# Designing a minibinder against S-adenosylmethionine decarboxylase

The target is a bacterial S-adenosylmethionine decarboxylase proenzyme, the precursor of an enzyme of polyamine synthesis. The site is mostly a face of β-strands, mixing hydrophobic side chains with histidines.

Target sequence: MSPLGSHIILEMYDCPPERLDDVACVLDALRTAAKRARSTLLAENHHRFDPQGVTAIALLAESHISIHTWPELGYAAADVFTCGAHTDPQAACEVLVAALGAGRHEQRNMPRGVLPPVRPVRLPRAAEG

Starting binder, 85 residues: HGELTEEEREFKEREMAHWVLAAYILVNMLIEYLEKEGASEEEIKEQATAKVDFWREFLIEEYGPELAPEFVAILDEFKERILSR

In silico complex, binder last:
């Protein structure tokens, strides 16, 4: 049975538009947030919108973090979802607020049902073959 | 709540489109990760659909029964594609 997850919805306002439209900036914020949340980053990807805006996602062993930006509004939304008492999703939120330069932010904790963590598959070494 | 202007409704629909995109990206990354780890097709389908179900539940709870259904249907179609792989 997986532990209860902690899901934070973070809304960031008055962010510099140039940071919100900078894929490298957003991905770096995501990576740093995952590390500060004491989570294990397994993969990341993104999509850049035309003419502007970024959606970026980190797959964590403990679940995920996502970021969505609207540079034209100076606004970004993120969801930080982690399972496990060792994780610190609030620290991830603080990283995102600082990295994206939010002038103000709001966050809301949402109760969530239990989701299984990503289950790594173990391969036998003798069959590495 | 119940006071949405047309502009507010359109913004919330754009938000849901972004969440649906996030779900597609996340689930595809999960599938690729599990394939590299040697997971069975059954385990891949189980874990991937659980993630789609997370986003499905999130949309319903966050956006409610009047706005969410169109986007939930997109996620349900995605789930069916995962199950049929």
């Amino acid at each position: 049975m997986s532990p209860l997850g902690s899901h934070i919805i973070l809304e960031m306002y008055d962010c510099p538009p140039e940071r919100l439209d900078d894929v490298a900036c957003v991905l770096d914020a995501l990576r740093t947030a995952a590390k500060r949340a004491r989570s294990t980053l397994l993969a990341e990807n993104h999509h850049r919108f035309d003419p502007q805006g970024v959606t970026a996602i980190a797959l964590l062993a403990e679940s995920h973090i996502s970021i969505h930006t609207w540079p034209e509004l100076g606004y970004a939304a993120a969801d930080v979802f982690t399972c496990g008492a060792h994780t610190d999703p609030q620290a991830a939120c603080e990283v995102l607020v600082a990295a994206l330069g939010a002038g103000r932010h709001e966050q809301r904790n949402m109760p969530r049902g239990v989701l299984p963590p990503v289950r790594p598959v173990r391969l036998p070494r003798a069959a590495e073959g | 709540h119940g006071e949405l202007t047309e502009e507010e409704r359109e913004f919330k629909e754009r938000e849901m489109a972004h969440w649906v995109l996030a779900a597609y990206i996340l689930v595809n990354m999960l599938i690729e990760y599990l394939e590299k780890e040697g997971a069975s097709e059954e385990e891949i389908k189980e874990q991937a659909t659980a993630k789609v179900d997370f986003w499905r539940e999130f949309l319903i709870e966050e956006y409610g029964p009047e706005l969410a259904p169109e986007f939930v249907a997109i996620l349900d179609e995605f789930k069916e594609r995962i199950l049929s792989r």

All structures and outcomes here come from computed predictions, not measurements. Each trial modifies the current lead. Changed residues belong to the binder, and the partners they touch belong to the target.

## Trial 1

Leu21Glu and Leu26Ile alter helix 1, and Glu57Met alters helix 2. Leu21 touches target His47, Phe49 and Thr55, Leu26 touches Ile57, Leu59 and His64, and Glu57 grazes Arg112.

The set is predicted to weaken binding greatly. Glu21 keeps only Phe49 and Ile26 loses Leu59, while Met57 reaches Leu115 and Pro116. Lost packing along helix 1 is a plausible cause.

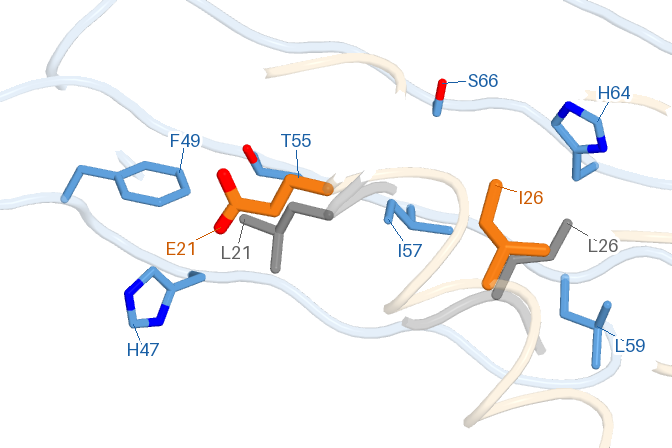
Leu26Ile and Leu21Glu (old side chains gray, new orange) with target His47, Phe49, Ile57 and Leu59 (blue). Throughout, dashed lines are the polar contacts of just the one model drawn; the text counts only contacts that most of the models share.

## Trial 2

Next come His18Ile, Trp19Asn, Met29Asn and Glu57Phe. In helix 1, His18 meets target Phe49, His68 and Trp70, Trp19 meets His68 and Asp79, and Met29 spans Ala43 to Asn45, Ile57 and Leu59.

Predicted binding weakens. The binder shifts, Asn19 has no steady partner, and Asn29 retains only Ala43. These losses probably outweigh the new contacts of Ile18 with Thr55 and Phe57 with Pro116.

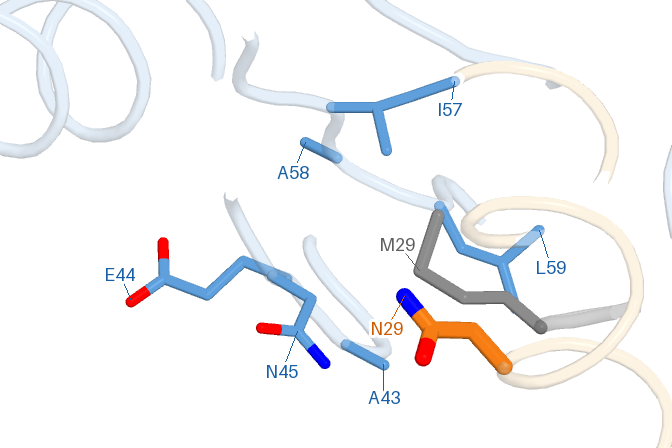
Met29Asn with target Ala43, Asn45, Ile57 and Leu59.

## Trial 3

Leu26Glu puts an acid beside target Ile57, Leu59 and His64. In helix 2, Glu61Gln and Glu62Leu replace acids paired with Arg112 and Arg108.

This combination is predicted to strengthen binding and becomes the current lead. Glu26 keeps leucine's packing partners and adds a hydrogen bond to His64, Gln61 rests on Met110, and Leu62 grazes Arg108. The new bond may explain the gain, though no change is isolated.

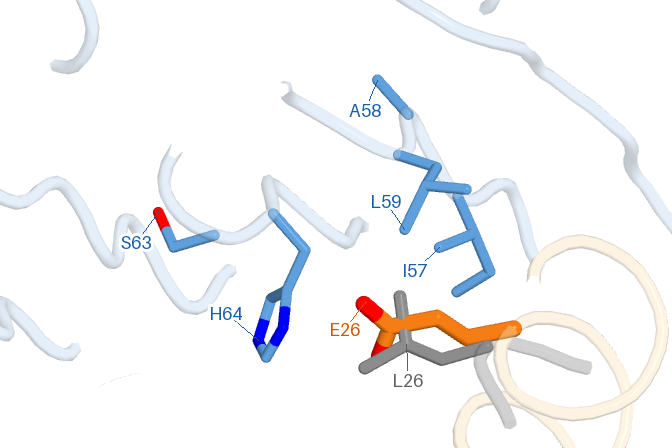
Leu26Glu with target Ile57, Leu59 and His64.

## Trial 4

Glu26Lys alone reverses the charge of the residue bonded to target His64.

Binding is predicted to weaken sharply, and the binder can no longer be placed reliably. A positive charge seems unsuited to this partly hydrophobic spot.

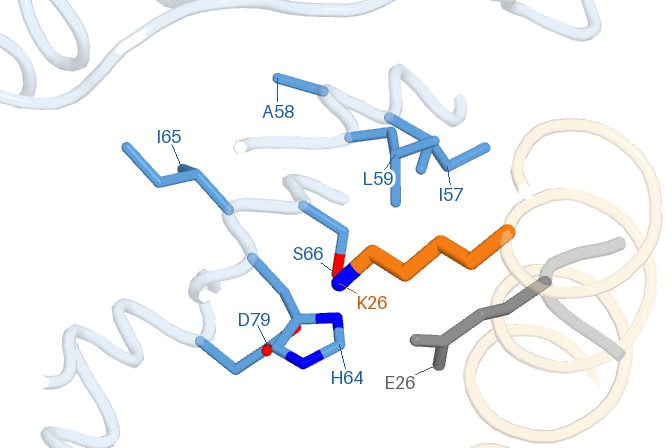
Glu26Lys with target Ile57, Leu59, His64 and Asp79.

## Trial 5

Glu26Gln neutralizes the partner of target His64, while Gln61Tyr and Leu62Lys replace residues beside Met110 and Arg108.

The changes are predicted to weaken binding. Gln26 still bonds to His64 but loses Leu59. Tyr61 adds Ile9 and Pro111, and Lys62 pairs with Glu11 but sits near Arg108. Lost packing, the missing charge at 26 or repulsion at 62 could each contribute.

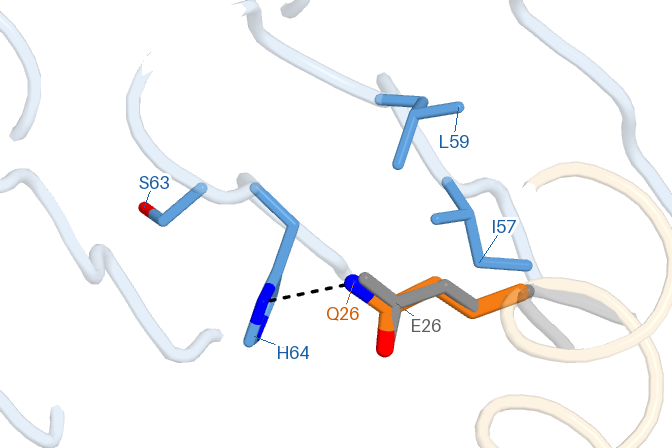
Glu26Gln with target Ile57, Leu59 and His64.

## Trial 6

Met29Tyr places a ring where methionine spans target Ala43 to Asn45, Ile57 and Leu59. Ser40Met and Ala50Val change residues without steady partners.

Much weaker binding is predicted, with no dependable model of the complex. Tyrosine may be too bulky here, but the other changes could also be responsible.

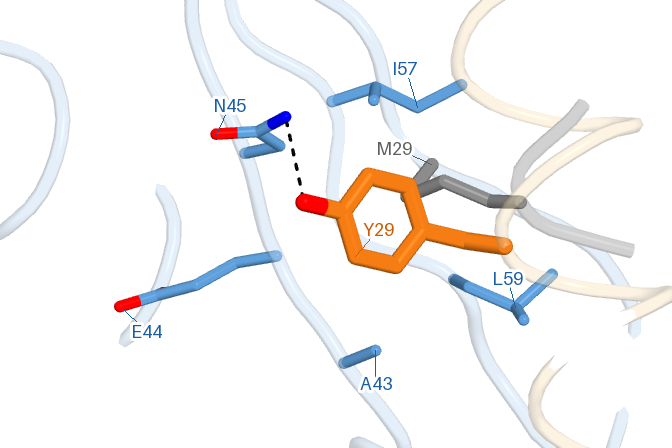
Met29Tyr with target Ala43, Asn45, Ile57 and Leu59.

## Trial 7

Glu15Asp shortens a helix 1 acid that leans on target Trp70, hydrogen-bonds to Tyr75 and lies near the like-charged Glu11.

Predicted binding is essentially unchanged, so Glu15 stays. Asp15 trades those contacts for a hydrogen bond to His68, apparently an even exchange.

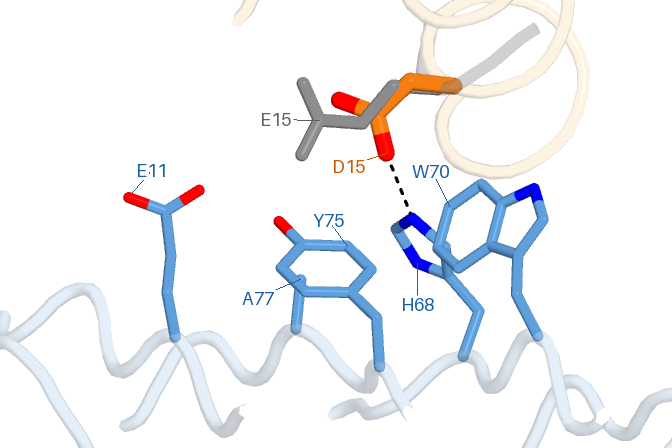
Glu15Asp with target Glu11, His68, Trp70 and Tyr75.

## Trial 8

This trial combines Glu15Arg, Glu26Gln, Ser40Lys and Phe54Tyr. Phe54, in helix 2, lies against target His7, His64 and Phe81.

Together they are predicted to weaken binding greatly, even though Arg15 forms a salt bridge with Glu11. Arg15 also approaches Arg108, Gln26 again loses Leu59, and Tyr54 trades His7 for Leu115 and Val118. Binder Met29 also loses Leu59, so poorer coverage of that residue may matter.

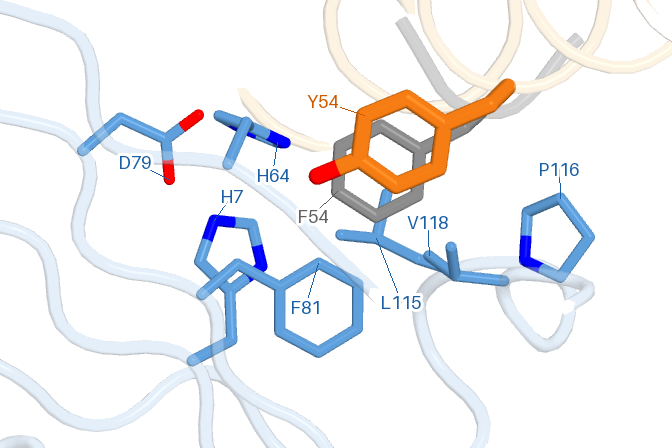
Phe54Tyr with target His7, His64, Phe81 and Leu115.

## Trial 9

Here Glu15Met joins Ile25Thr and Ala39Val. Ile25, in helix 1, touches target Asn45 and Ile57, while loop residue Ala39 has no steady partner.

Predicted binding holds level, and none is kept. Met15 touches Trp70 and Tyr75 without the hydrogen bond, Thr25 bonds to His47, and Val39 reaches Leu123 and Pro124. Lost packing at binder Trp19 and Leu21 may offset the additions.

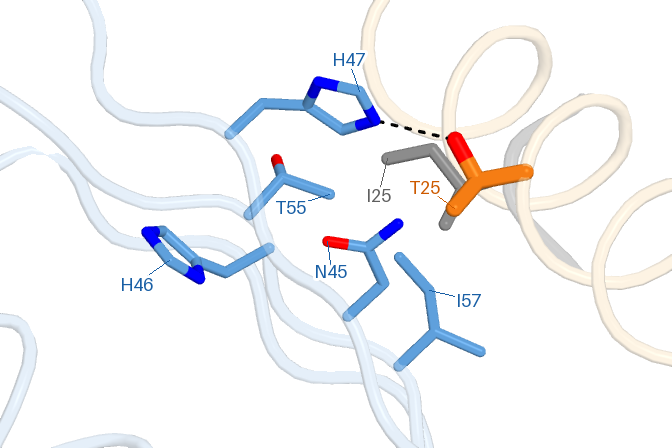
Ile25Thr with target Asn45, His47 and Ile57.

## Trial 10

His18Arg lengthens a residue that sits against target Phe49, His68 and Trp70 and hydrogen-bonds to Thr55.

This single change is predicted to strengthen binding and joins the current lead. Arg18 preserves those contacts and adds hydrogen bonds to the backbone of Val54 and Thr69. Its long reach and multiple donors probably let it bridge the two strands.

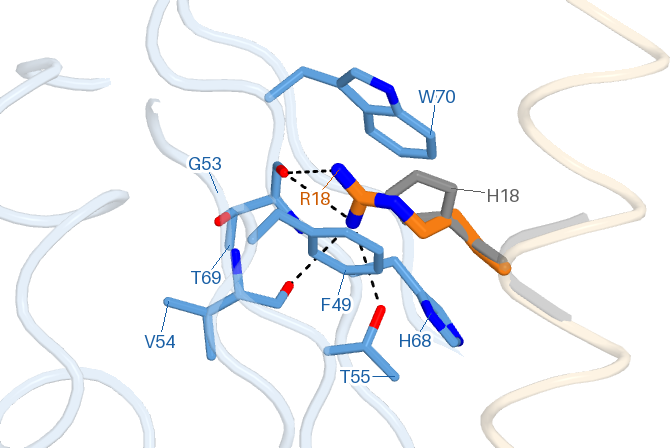
His18Arg with target Phe49, Val54, Thr55 and Thr69.

## Trial 11

Trp19Tyr shrinks the ring touching target His68 and Asp79. His1Ser and Pro69Ala alter residues with no lasting target contact.

Binding is predicted to stay about the same, leaving the current lead in place. Tyr19 keeps only His68, suggesting that tryptophan's extra bulk is dispensable.

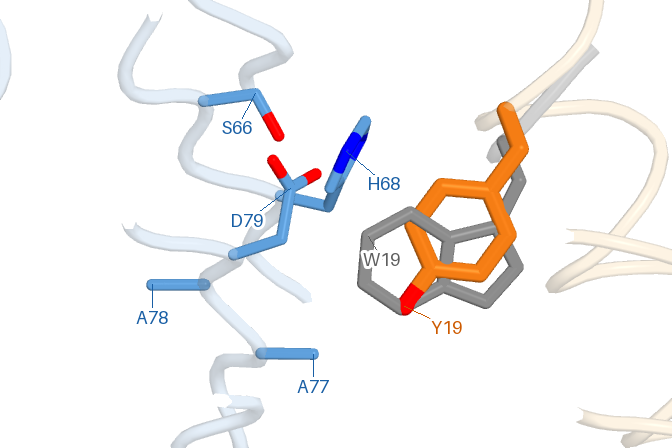
Trp19Tyr with target His68, Ala77 and Asp79.

## Trial 12

Phe11Met, Glu15Tyr, Arg18Lys and Tyr33Phe all fall in helix 1. Phe11 covers target Trp70, Leu73 and Tyr75, and Tyr33 touches Leu42 and Pro124.

Predicted binding weakens greatly, and the binder shifts. Tyr15 adds Ala77, but Met11 disengages, Lys18 loses the Val54 and Thr55 bonds, and Phe33 keeps only Leu42. The losses at 11 and 18 are the likeliest causes.

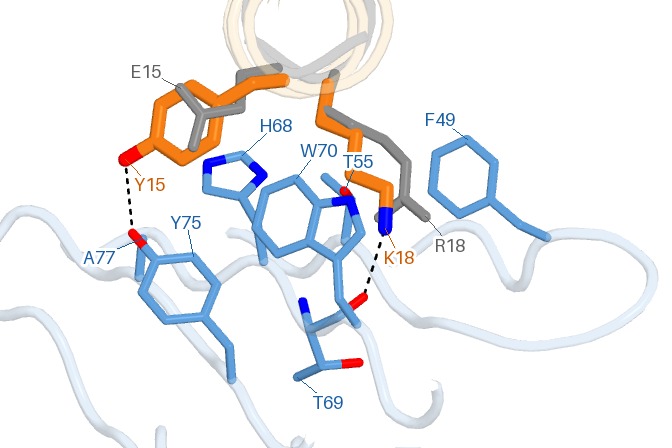
Arg18Lys and Glu15Tyr with target Thr55, Thr69, Trp70 and Tyr75, the old binder overlaid on the new pose.

## Trial 13

Trp19Tyr returns with Phe54Glu, Trp55Tyr and Gln61Ala. Phe54 and Trp55 both touch target His64, and Gln61 touches Met110 and Val114.

No real change in binding is predicted, and the set is dropped. In a shifted pose, Glu54 keeps only Phe81, Tyr55 retains His64, and Ala61 makes only glancing contact. This stretch of helix 2 appears tolerant.

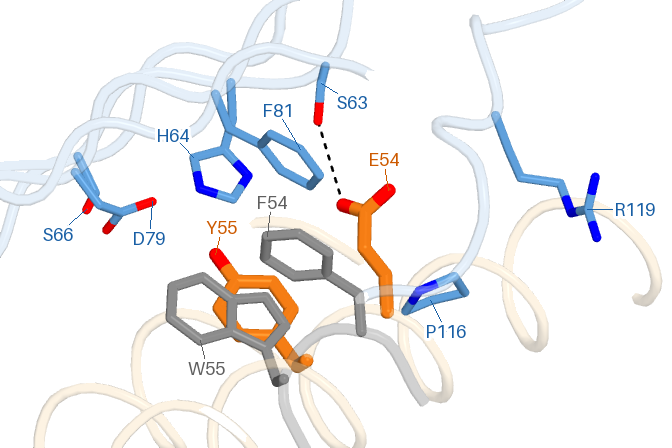
Phe54Glu and Trp55Tyr with target His64, Asp79 and Phe81.

## Trial 14

The changes are Glu26Arg, Leu30Phe, Ala50Val and Leu62Asp. Glu26 and Leu30 both touch target Leu59, while Ala50 and Leu62 brush Val118 and Arg108.

They are predicted to weaken binding severely, and no reliable placement emerges. The result echoes Glu26Lys, although crowding from Phe30 or Val50 could contribute.

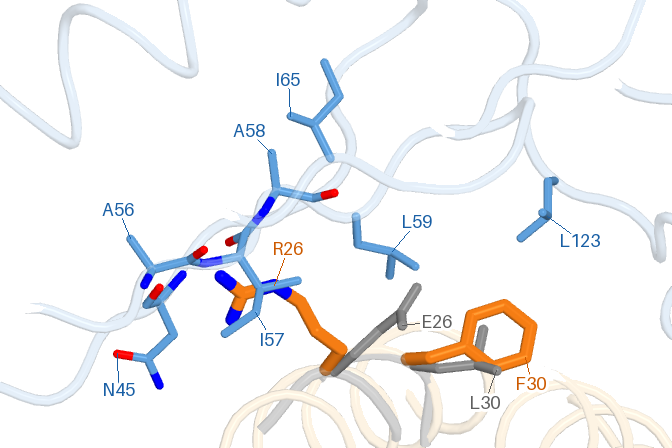
Glu26Arg and Leu30Phe, overlaid on the earlier pose, with target Asn45, Ile57 and Leu59.

## Trial 15

Glu15Gln, Trp19Tyr, Ile25Phe and Val72Ala come together. Glu15 lies near target Glu11, Ile25 touches Asn45 and Ile57, and Val72 in helix 3 has no steady partner.

Binding is predicted to strengthen, and all four enter the current lead. Phe25 adds His46 and His47, while Gln15 keeps Trp70 and Tyr75 without placing an acid near Glu11. Broader packing and relieved repulsion are both plausible, but neither is isolated.

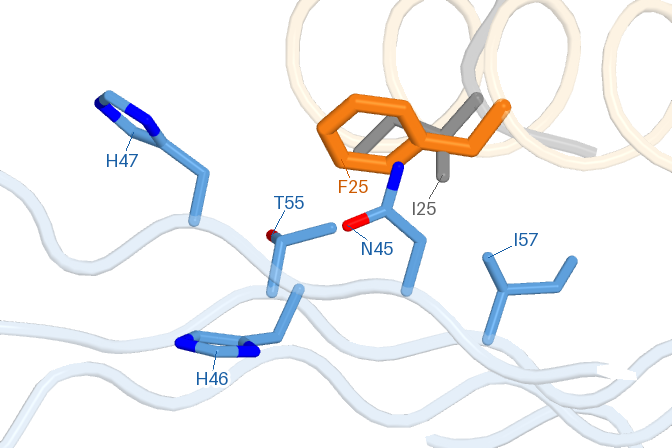
Ile25Phe with target Asn45, His46, His47 and Ile57.

## Trial 16

Arg14Glu changes a helix 1 residue that skims target Trp70 and Glu72. Phe25Tyr and Phe54Gln replace rings lying against His47 and His64, among others.

Predicted binding scarcely moves, so the current lead stands. Glu14 bonds to Trp70 but nears Glu72, Tyr25 keeps the same partners, and Gln54 touches Phe81 and Pro117. Small gains and losses may cancel.

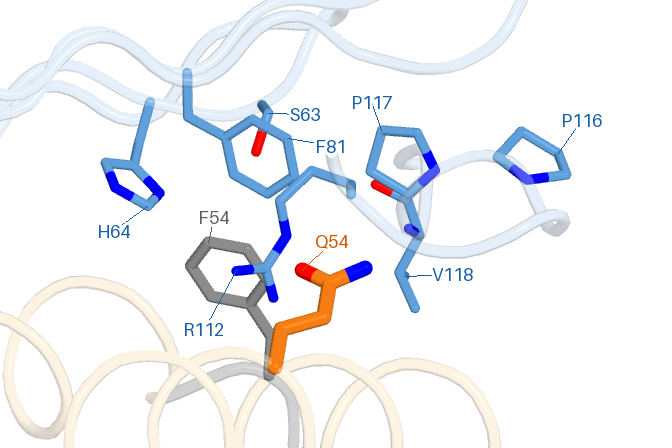
Phe54Gln with target His64, Phe81 and Pro117.

## What the predictions favor

The best design comes from trial 15 and is predicted to bind far more strongly than the start. It carries Glu15Gln, His18Arg, Trp19Tyr, Ile25Phe, Leu26Glu, Glu61Gln, Glu62Leu and Val72Ala.

Final sequence: HGELTEEEREFKERQMARYVLAAYFEVNMLIEYLEKEGASEEEIKEQATAKVDFWREFLIQLYGPELAPEFAAILDEFKERILSR

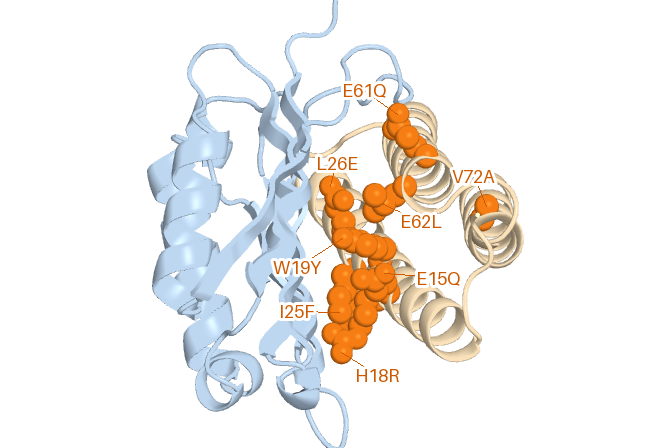
The final complex, with the target pale blue, the binder pale orange and changed side chains as orange spheres.

Helix 1 carries most of the interface. The predictions favor polar side chains that both pack and hydrogen-bond: binder Arg18 at target Val54, Thr55 and Thr69, Glu26 at His64, and Gln15 at Tyr75. Only the Arg18 gain is shown in isolation. Around these, the favored designs have aromatic rings at binder positions 11, 19 and 25, leucines at 21 and 30, and methionine at 29. Helix 2 contributes through 54, 55, 58 and 61, though 54 accepts polar replacements in some combinations.

The predictions argue most clearly against a positive charge at 26. Less certainly, because the changes came in groups, they disfavor an acid at 21, asparagine or tyrosine at 29, and losing the ring at 11.